# Fitting a nanobody to a 2'-5' RNA ligase

How can a binder cover a patch of leucine and alanine while accommodating the charged side chains around it? Burying nonpolar surface is generally favorable, but burying a charge without a partner is costly. A largely helical site on the 2'-5' RNA ligase from Microbacteriaceae poses this problem.

Target sequence: MVHSVDLTFDDELDAAVRARWRALSDLGLPSLSTHQGASNRPHITLLAGETLDLHGRPVFEPFSVRLGAPLTFPRRSGAVLALGVVPTLELLALHRRVAAVVEGGFDHTRPGAWTPHVTLSRRIVAEQTGAALEALASLGPLPDGEVLGLRFWNGDTRTVTELLAP

Starting nanobody: QWQLVESGGGLVQAGGSLRLSCTASGFLLGSLFPGWYRQTAGNEREWVAFITANGIIFYADSVKGRFTISRDNAKNTVYLQMNSLKPEDTAVYYCAAVRLPDGEVNKYWGQGTPVTVSS

A model of the two together, with the target as the first chain:
Amino acid sequence: MVHSVDLTFDDELDAAVRARWRALSDLGLPSLSTHQGASNRPHITLLAGETLDLHGRPVFEPFSVRLGAPLTFPRRSGAVLALGVVPTLELLALHRRVAAVVEGGFDHTRPGAWTPHVTLSRRIVAEQTGAALEALASLGPLPDGEVLGLRFWNGDTRTVTELLAP
Amino acid sequence: QWQLVESGGGLVQAGGSLRLSCTASGFLLGSLFPGWYRQTAGNEREWVAFITANGIIFYADSVKGRFTISRDNAKNTVYLQMNSLKPEDTAVYYCAAVRLPDGEVNKYWGQGTPVTVSS
């Protein structure tokens, strides 16, 4: 099972991403909006892997984030559709700090190879991609937001652990 | 004030055809994403077909090859041509239009038109 360390957003940016999820599903396109669990929320994956060993607690303060152009990541049949995240110096530095205390993970999620993004759809095929891009263009840009949360997703137990405890 | 009005539903034998129409007033369908849903008794509405503002068309797998969506912007109307109808196509068919500008999703619904396909 896949585990991940994820960043989550303020309520306004969270709602804006969910509006993109809803737009896709309202048009009959594949979307993450169909998942009803409380753990299903917009996020940036910092690291993911079949094994992830967290050896420390990353320190971070809330920081500004901007989502940008749509991206696709190829799969055997179709692609992941996502929004790119502007790779600011602060975001890249946080990614390196988290990676320094996490052992394991897929190579493409580690520093130097990481493309920051927020997933909209896990499987979109070529015939659907044009409609999805048109819908995103029609909605316009997302507001700037803040990253407020850090969590660990355990894929074996399907549980979330918030890593920014008061 | 806006309105979506469906027509063309009714009773048809399996293997037959029907053409549904949906005409809008109060807004222009050409600037929206019009489409069709259907609802069987005891179930939620399910997506059938959409056409985007730029004319990209896509269908639910259950209707591909049998149903055709089209649009006449001059008449502010969207159509669903339903061929090779099966009893499982029996449903109330709803016209919908999705408006996306300003970062909000608004969906407008017609009143529905019943379609019954007898075996």

The structures and binding effects here are computed predictions, not experimental measurements. Numbering runs sequentially along each chain rather than following an antibody scheme, and residues belong to the nanobody unless marked as the target's.

## K107R

Can arginine stand in for lysine in CDR3? K107R ranks worse than the start, which remains the running best. K107 rests against target D26 and forms a salt bridge with it. Arginine keeps the charge, but the variant has no reliable pose, so the loss goes unexplained.

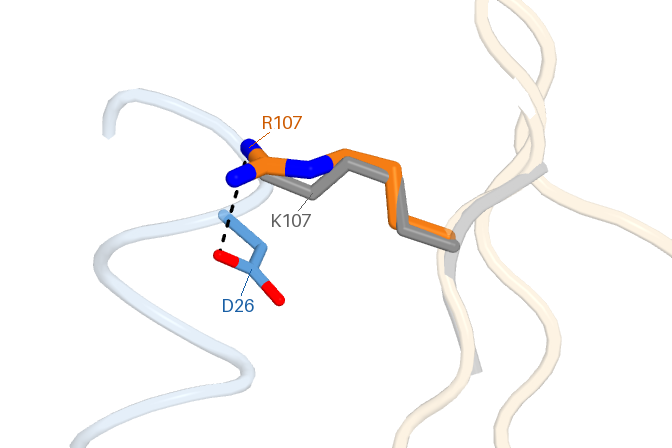
K107R beside target D26, with the old side chain gray, the new one orange and the target blue. In every panel, a dashed line is a polar contact in that particular model; the discussion ignores those that don't recur across predictions.

## N54Y

What does an aromatic ring do at position 54 in CDR2? N54Y brings a predicted loss and is dropped. N54 hydrogen-bonds to target E134 through both backbone and side chain. Tyrosine's placement is uncertain, but it may be too bulky for that arrangement.

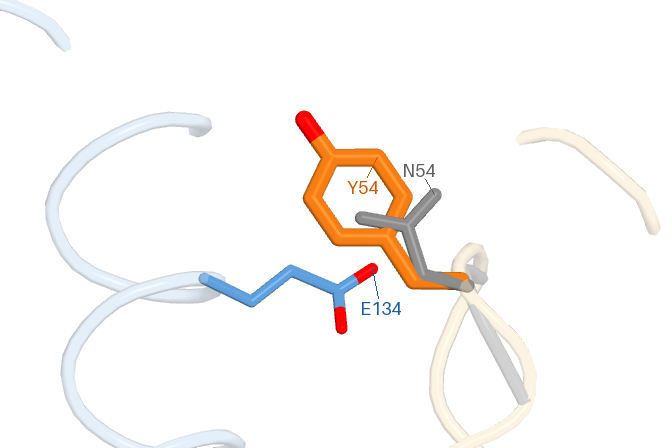
N54Y beside target E134.

## F33V

Would a smaller hydrophobic residue serve in CDR1? F33V is predicted to bind far more weakly. F33 lies across target L27, E134 and A135, bridging two helices. No dependable pose emerges for valine, which probably cannot span that distance, and phenylalanine stays.

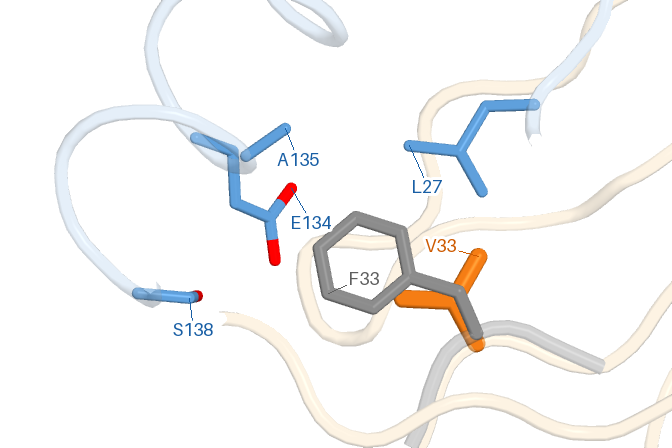
F33V laid onto the earlier design's pose, with target L27, E134, A135 and S138.

## F58N

What if a CDR2 phenylalanine becomes a small amide? F58N ranks better and becomes the running best. F58 lay against target L27, L29 and A131, whereas N58 only grazes target L29 and Q128. Meanwhile, F50 gains contact with target L29 and A131, and V105 with target A19. Removing one ring may let its neighbor settle onto the patch.

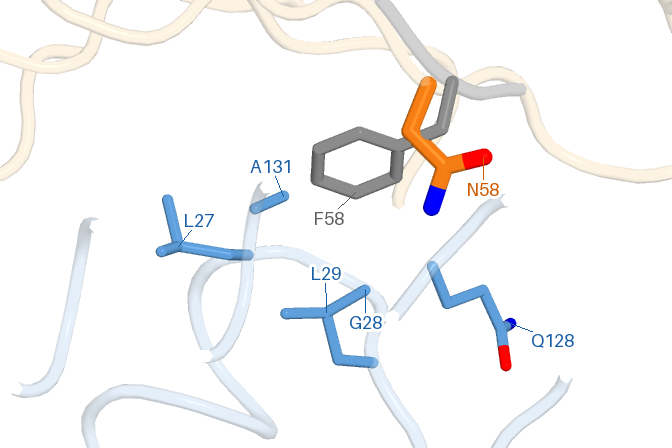
F58N with target L27, G28, L29, Q128 and A131.

## T52R

How does a long, positive side chain fare at position 52 in CDR2? T52R gives a large predicted loss and is set aside. T52 fits against target A131 and E134, hydrogen-bonding to the latter. Arginine could in principle pair with that glutamate, but it cannot be placed reliably, perhaps for lack of room.

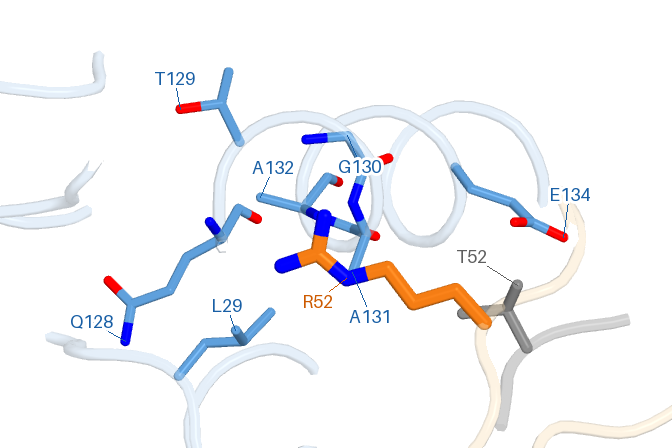
T52R laid onto the earlier design's pose, with target residues including A131 and E134.

## F50I/A53D

What follows from putting a branched side chain and an acid into CDR2? F50I/A53D ranks far worse, and neither change is kept. In the running best, F50 covers target L27, L29 and A131, while the A53 backbone hydrogen-bonds to target E134. Isoleucine may cover less, and aspartate may repel the glutamate. With paired changes and no trustworthy pose, the blame cannot be divided.

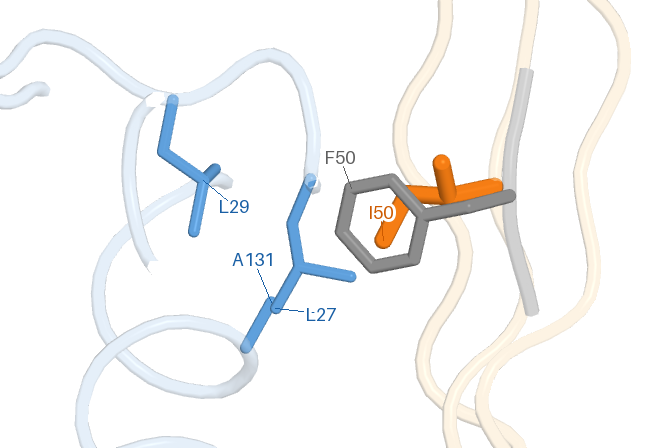
F50I with target L27, L29 and A131.

## F50Y

Is there room for a hydroxyl on the F50 ring? F50Y is predicted to bind much more weakly, so F50 remains. The variant's geometry is unresolved, but a hydroxyl facing target L27, L29 and A131 could be crowded or buried without a partner.

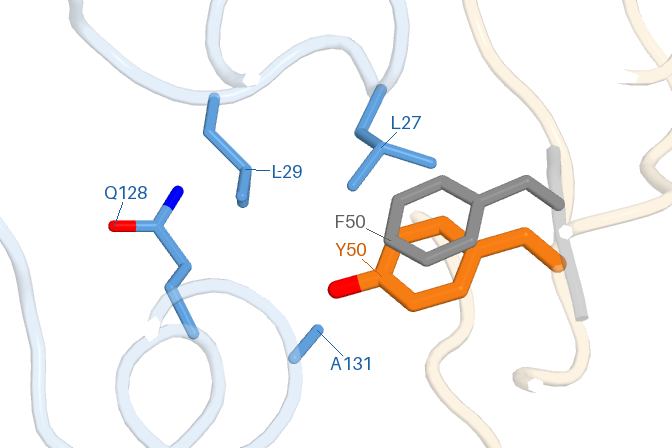
F50Y with target L27, L29, Q128 and A131.

## F50W

Would a larger, mostly nonpolar ring suit that position? F50W also produces a large predicted loss and is discarded. Tryptophan finds no convincing placement where phenylalanine meets the target's leucines. Together, the variants at position 50 suggest that shape matters as well as hydrophobicity.

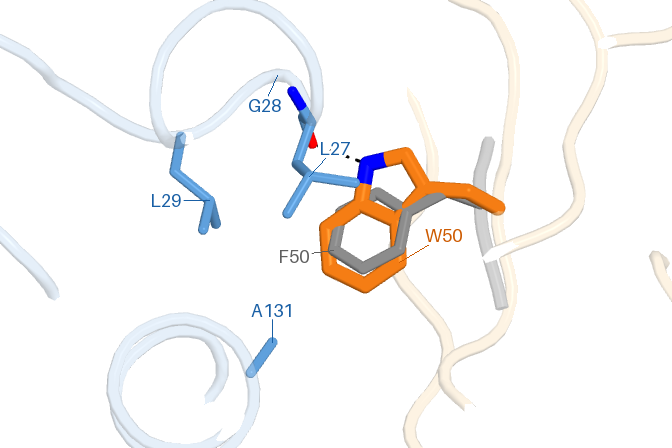
F50W with target L27, G28, L29 and A131.

## G103N

What happens when a CDR3 glycine acquires a side chain? G103N yields a predicted gain and is carried forward. Asparagine preserves glycine's backbone hydrogen bond with target L139. It also touches target A16 and hydrogen-bonds to target R20 and the backbone of target P141. An amide both donates and accepts hydrogen bonds, which plausibly suits these partners.

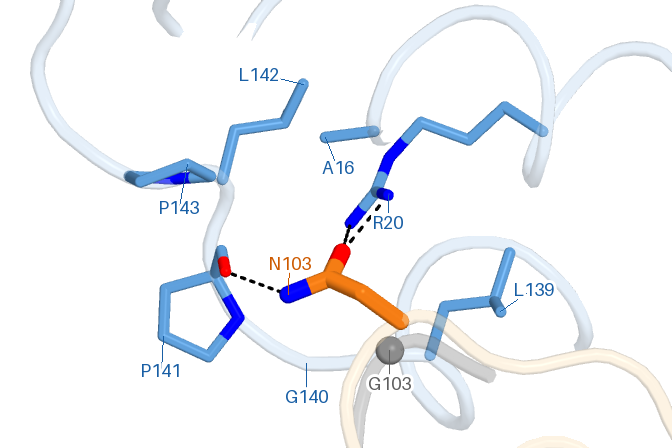
G103N with target residues including A16, R20, L139 and P141.

## T52K/N54H

Can lysine and histidine replace two small polar residues in CDR2? T52K/N54H ranks far worse, leaving the running best unchanged. T52 and N54 both hydrogen-bond to target E134, and their replacements have no credible pose. Crowding would fit the earlier results at both positions, though this trial isolates neither change.

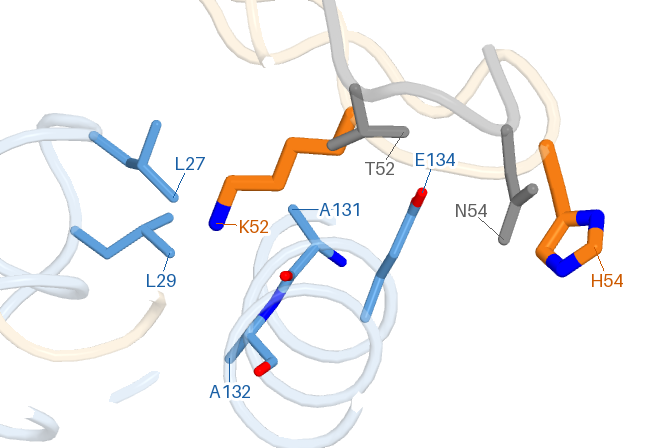
T52K/N54H laid onto the earlier design's pose, with target residues including A131 and E134.

## P101A

How does CDR3 respond to trading proline for alanine? P101A is predicted to bind more tightly and joins the running best. Proline had no consistent target contact, and alanine merely brushes target S138 and L139. However, D102 gains a backbone hydrogen bond with target L139, while F50 loses contact with target A131 and V98 with target L27. A less constrained loop may align its backbone better.

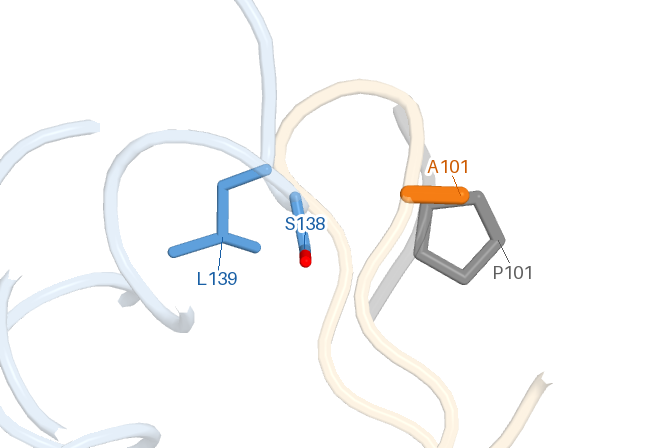
P101A beside target S138 and L139.

## N103D

Does an acid work in place of the amide at position 103? N103D ranks worse, so asparagine stays. Aspartate forms a salt bridge with target R20 and keeps the backbone bond with target L139, while V98 regains target L27. But the hydrogen bond to the backbone of target P141 disappears. Aspartate's side chain cannot donate it, which may outweigh the charge pairing.

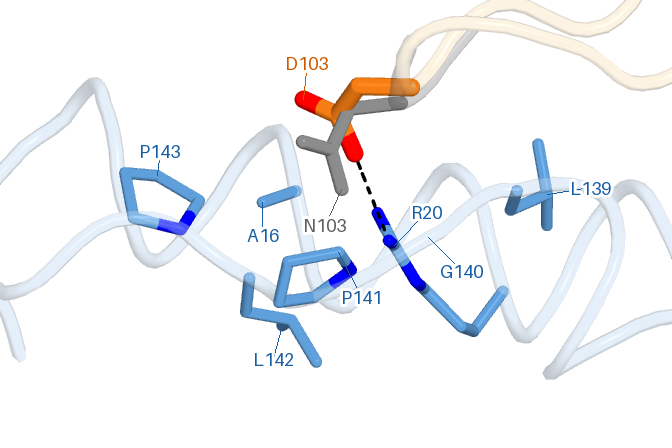
N103D with target residues including R20, L139 and P141.

## N54S

What about shortening residue 54 in CDR2? N54S ranks about the same and is not adopted. Serine retains both kinds of hydrogen bond to target E134 but loses the packing against it. Elsewhere, F50 picks up target L29 and A131, and V98 target L27. A small hydrogen-bonding residue appears sufficient here.

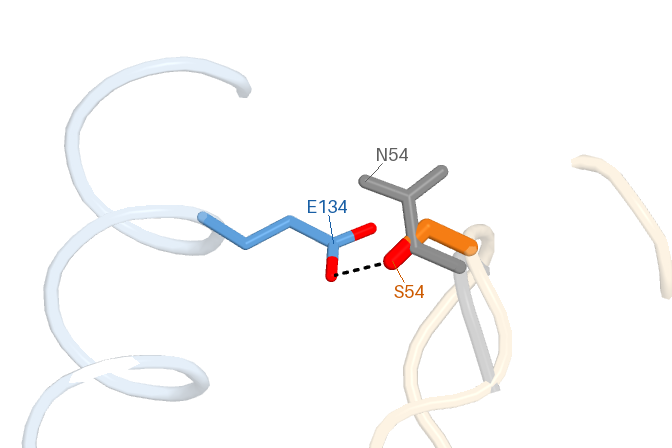
N54S beside target E134.

## N58I

Does position 58 in CDR2 need to be polar? N58I leaves predicted binding essentially unchanged, and N58 is retained. Asparagine skims target L29, E127, Q128 and A131, while isoleucine sits against target A131. F50 and V98 gain the same contacts as in the previous trial. The earlier benefit at position 58 therefore seems to come from losing the ring more than from adding polarity.

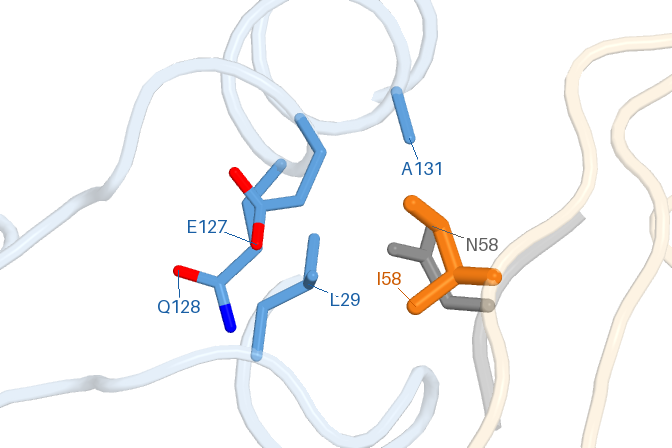
N58I with target L29, E127, Q128 and A131.

## A53P/K107L

What comes of combining proline in CDR2 with leucine in CDR3? A53P/K107L gives a predicted gain and becomes the running best. Proline forfeits alanine's backbone hydrogen bond to target E134. Leucine gives up the salt bridge to target D26, making only glancing contact with target R22 and D26. In exchange, F50 regains target L29 and A131, and N58 hydrogen-bonds to the backbone of target E127. Proline might stiffen CDR2 in a useful shape, but neither change can be credited alone.

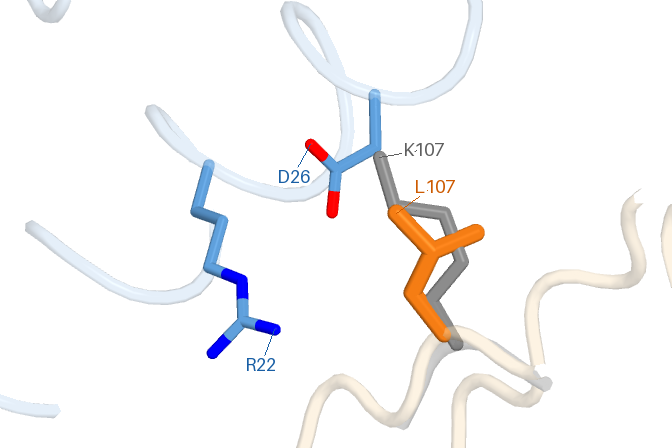
K107L beside target R22 and D26.

## A53P/F58N/P101A/G103N/K107L

Together, these changes give the best design overall, which ranks far better than the start and has a confidently modelled interface.

Final nanobody: QWQLVESGGGLVQAGGSLRLSCTASGFLLGSLFPGWYRQTAGNEREWVAFITPNGIINYADSVKGRFTISRDNAKNTVYLQMNSLKPEDTAVYYCAAVRLADNEVNLYWGQGTPVTVSS

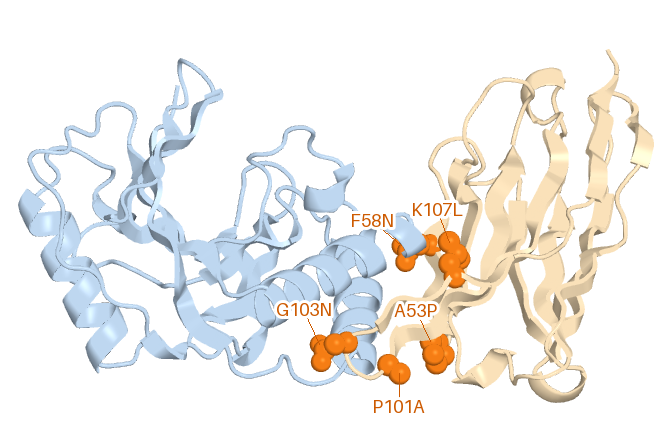
The final complex, with the target pale blue, the nanobody pale orange and side chains that differ from the start as orange spheres.

What, then, does this target want? The predictions favor an aromatic core of F33, W47 and F50 around target L27, flanked by nonpolar I56, V98, L100 and V105. They also favor hydrogen bonds around that core. Compact, polar residues at 52 and 54 meet target E134, and framework Y37 meets the backbone of target D26. In CDR3, alanine is preferred to proline at 101, the backbone at 102 and 103 pairs with target L139, and a neutral amide at 103 serves both target R20 and P141.

The same predictions argue against shrinking F33, replacing F50, placing long positive residues at 52, putting large rings at 54 or 58, or using aspartate at 103 or arginine at 107. At this site, they appear to reward close fit and matched hydrogen bonds more than charge pairing.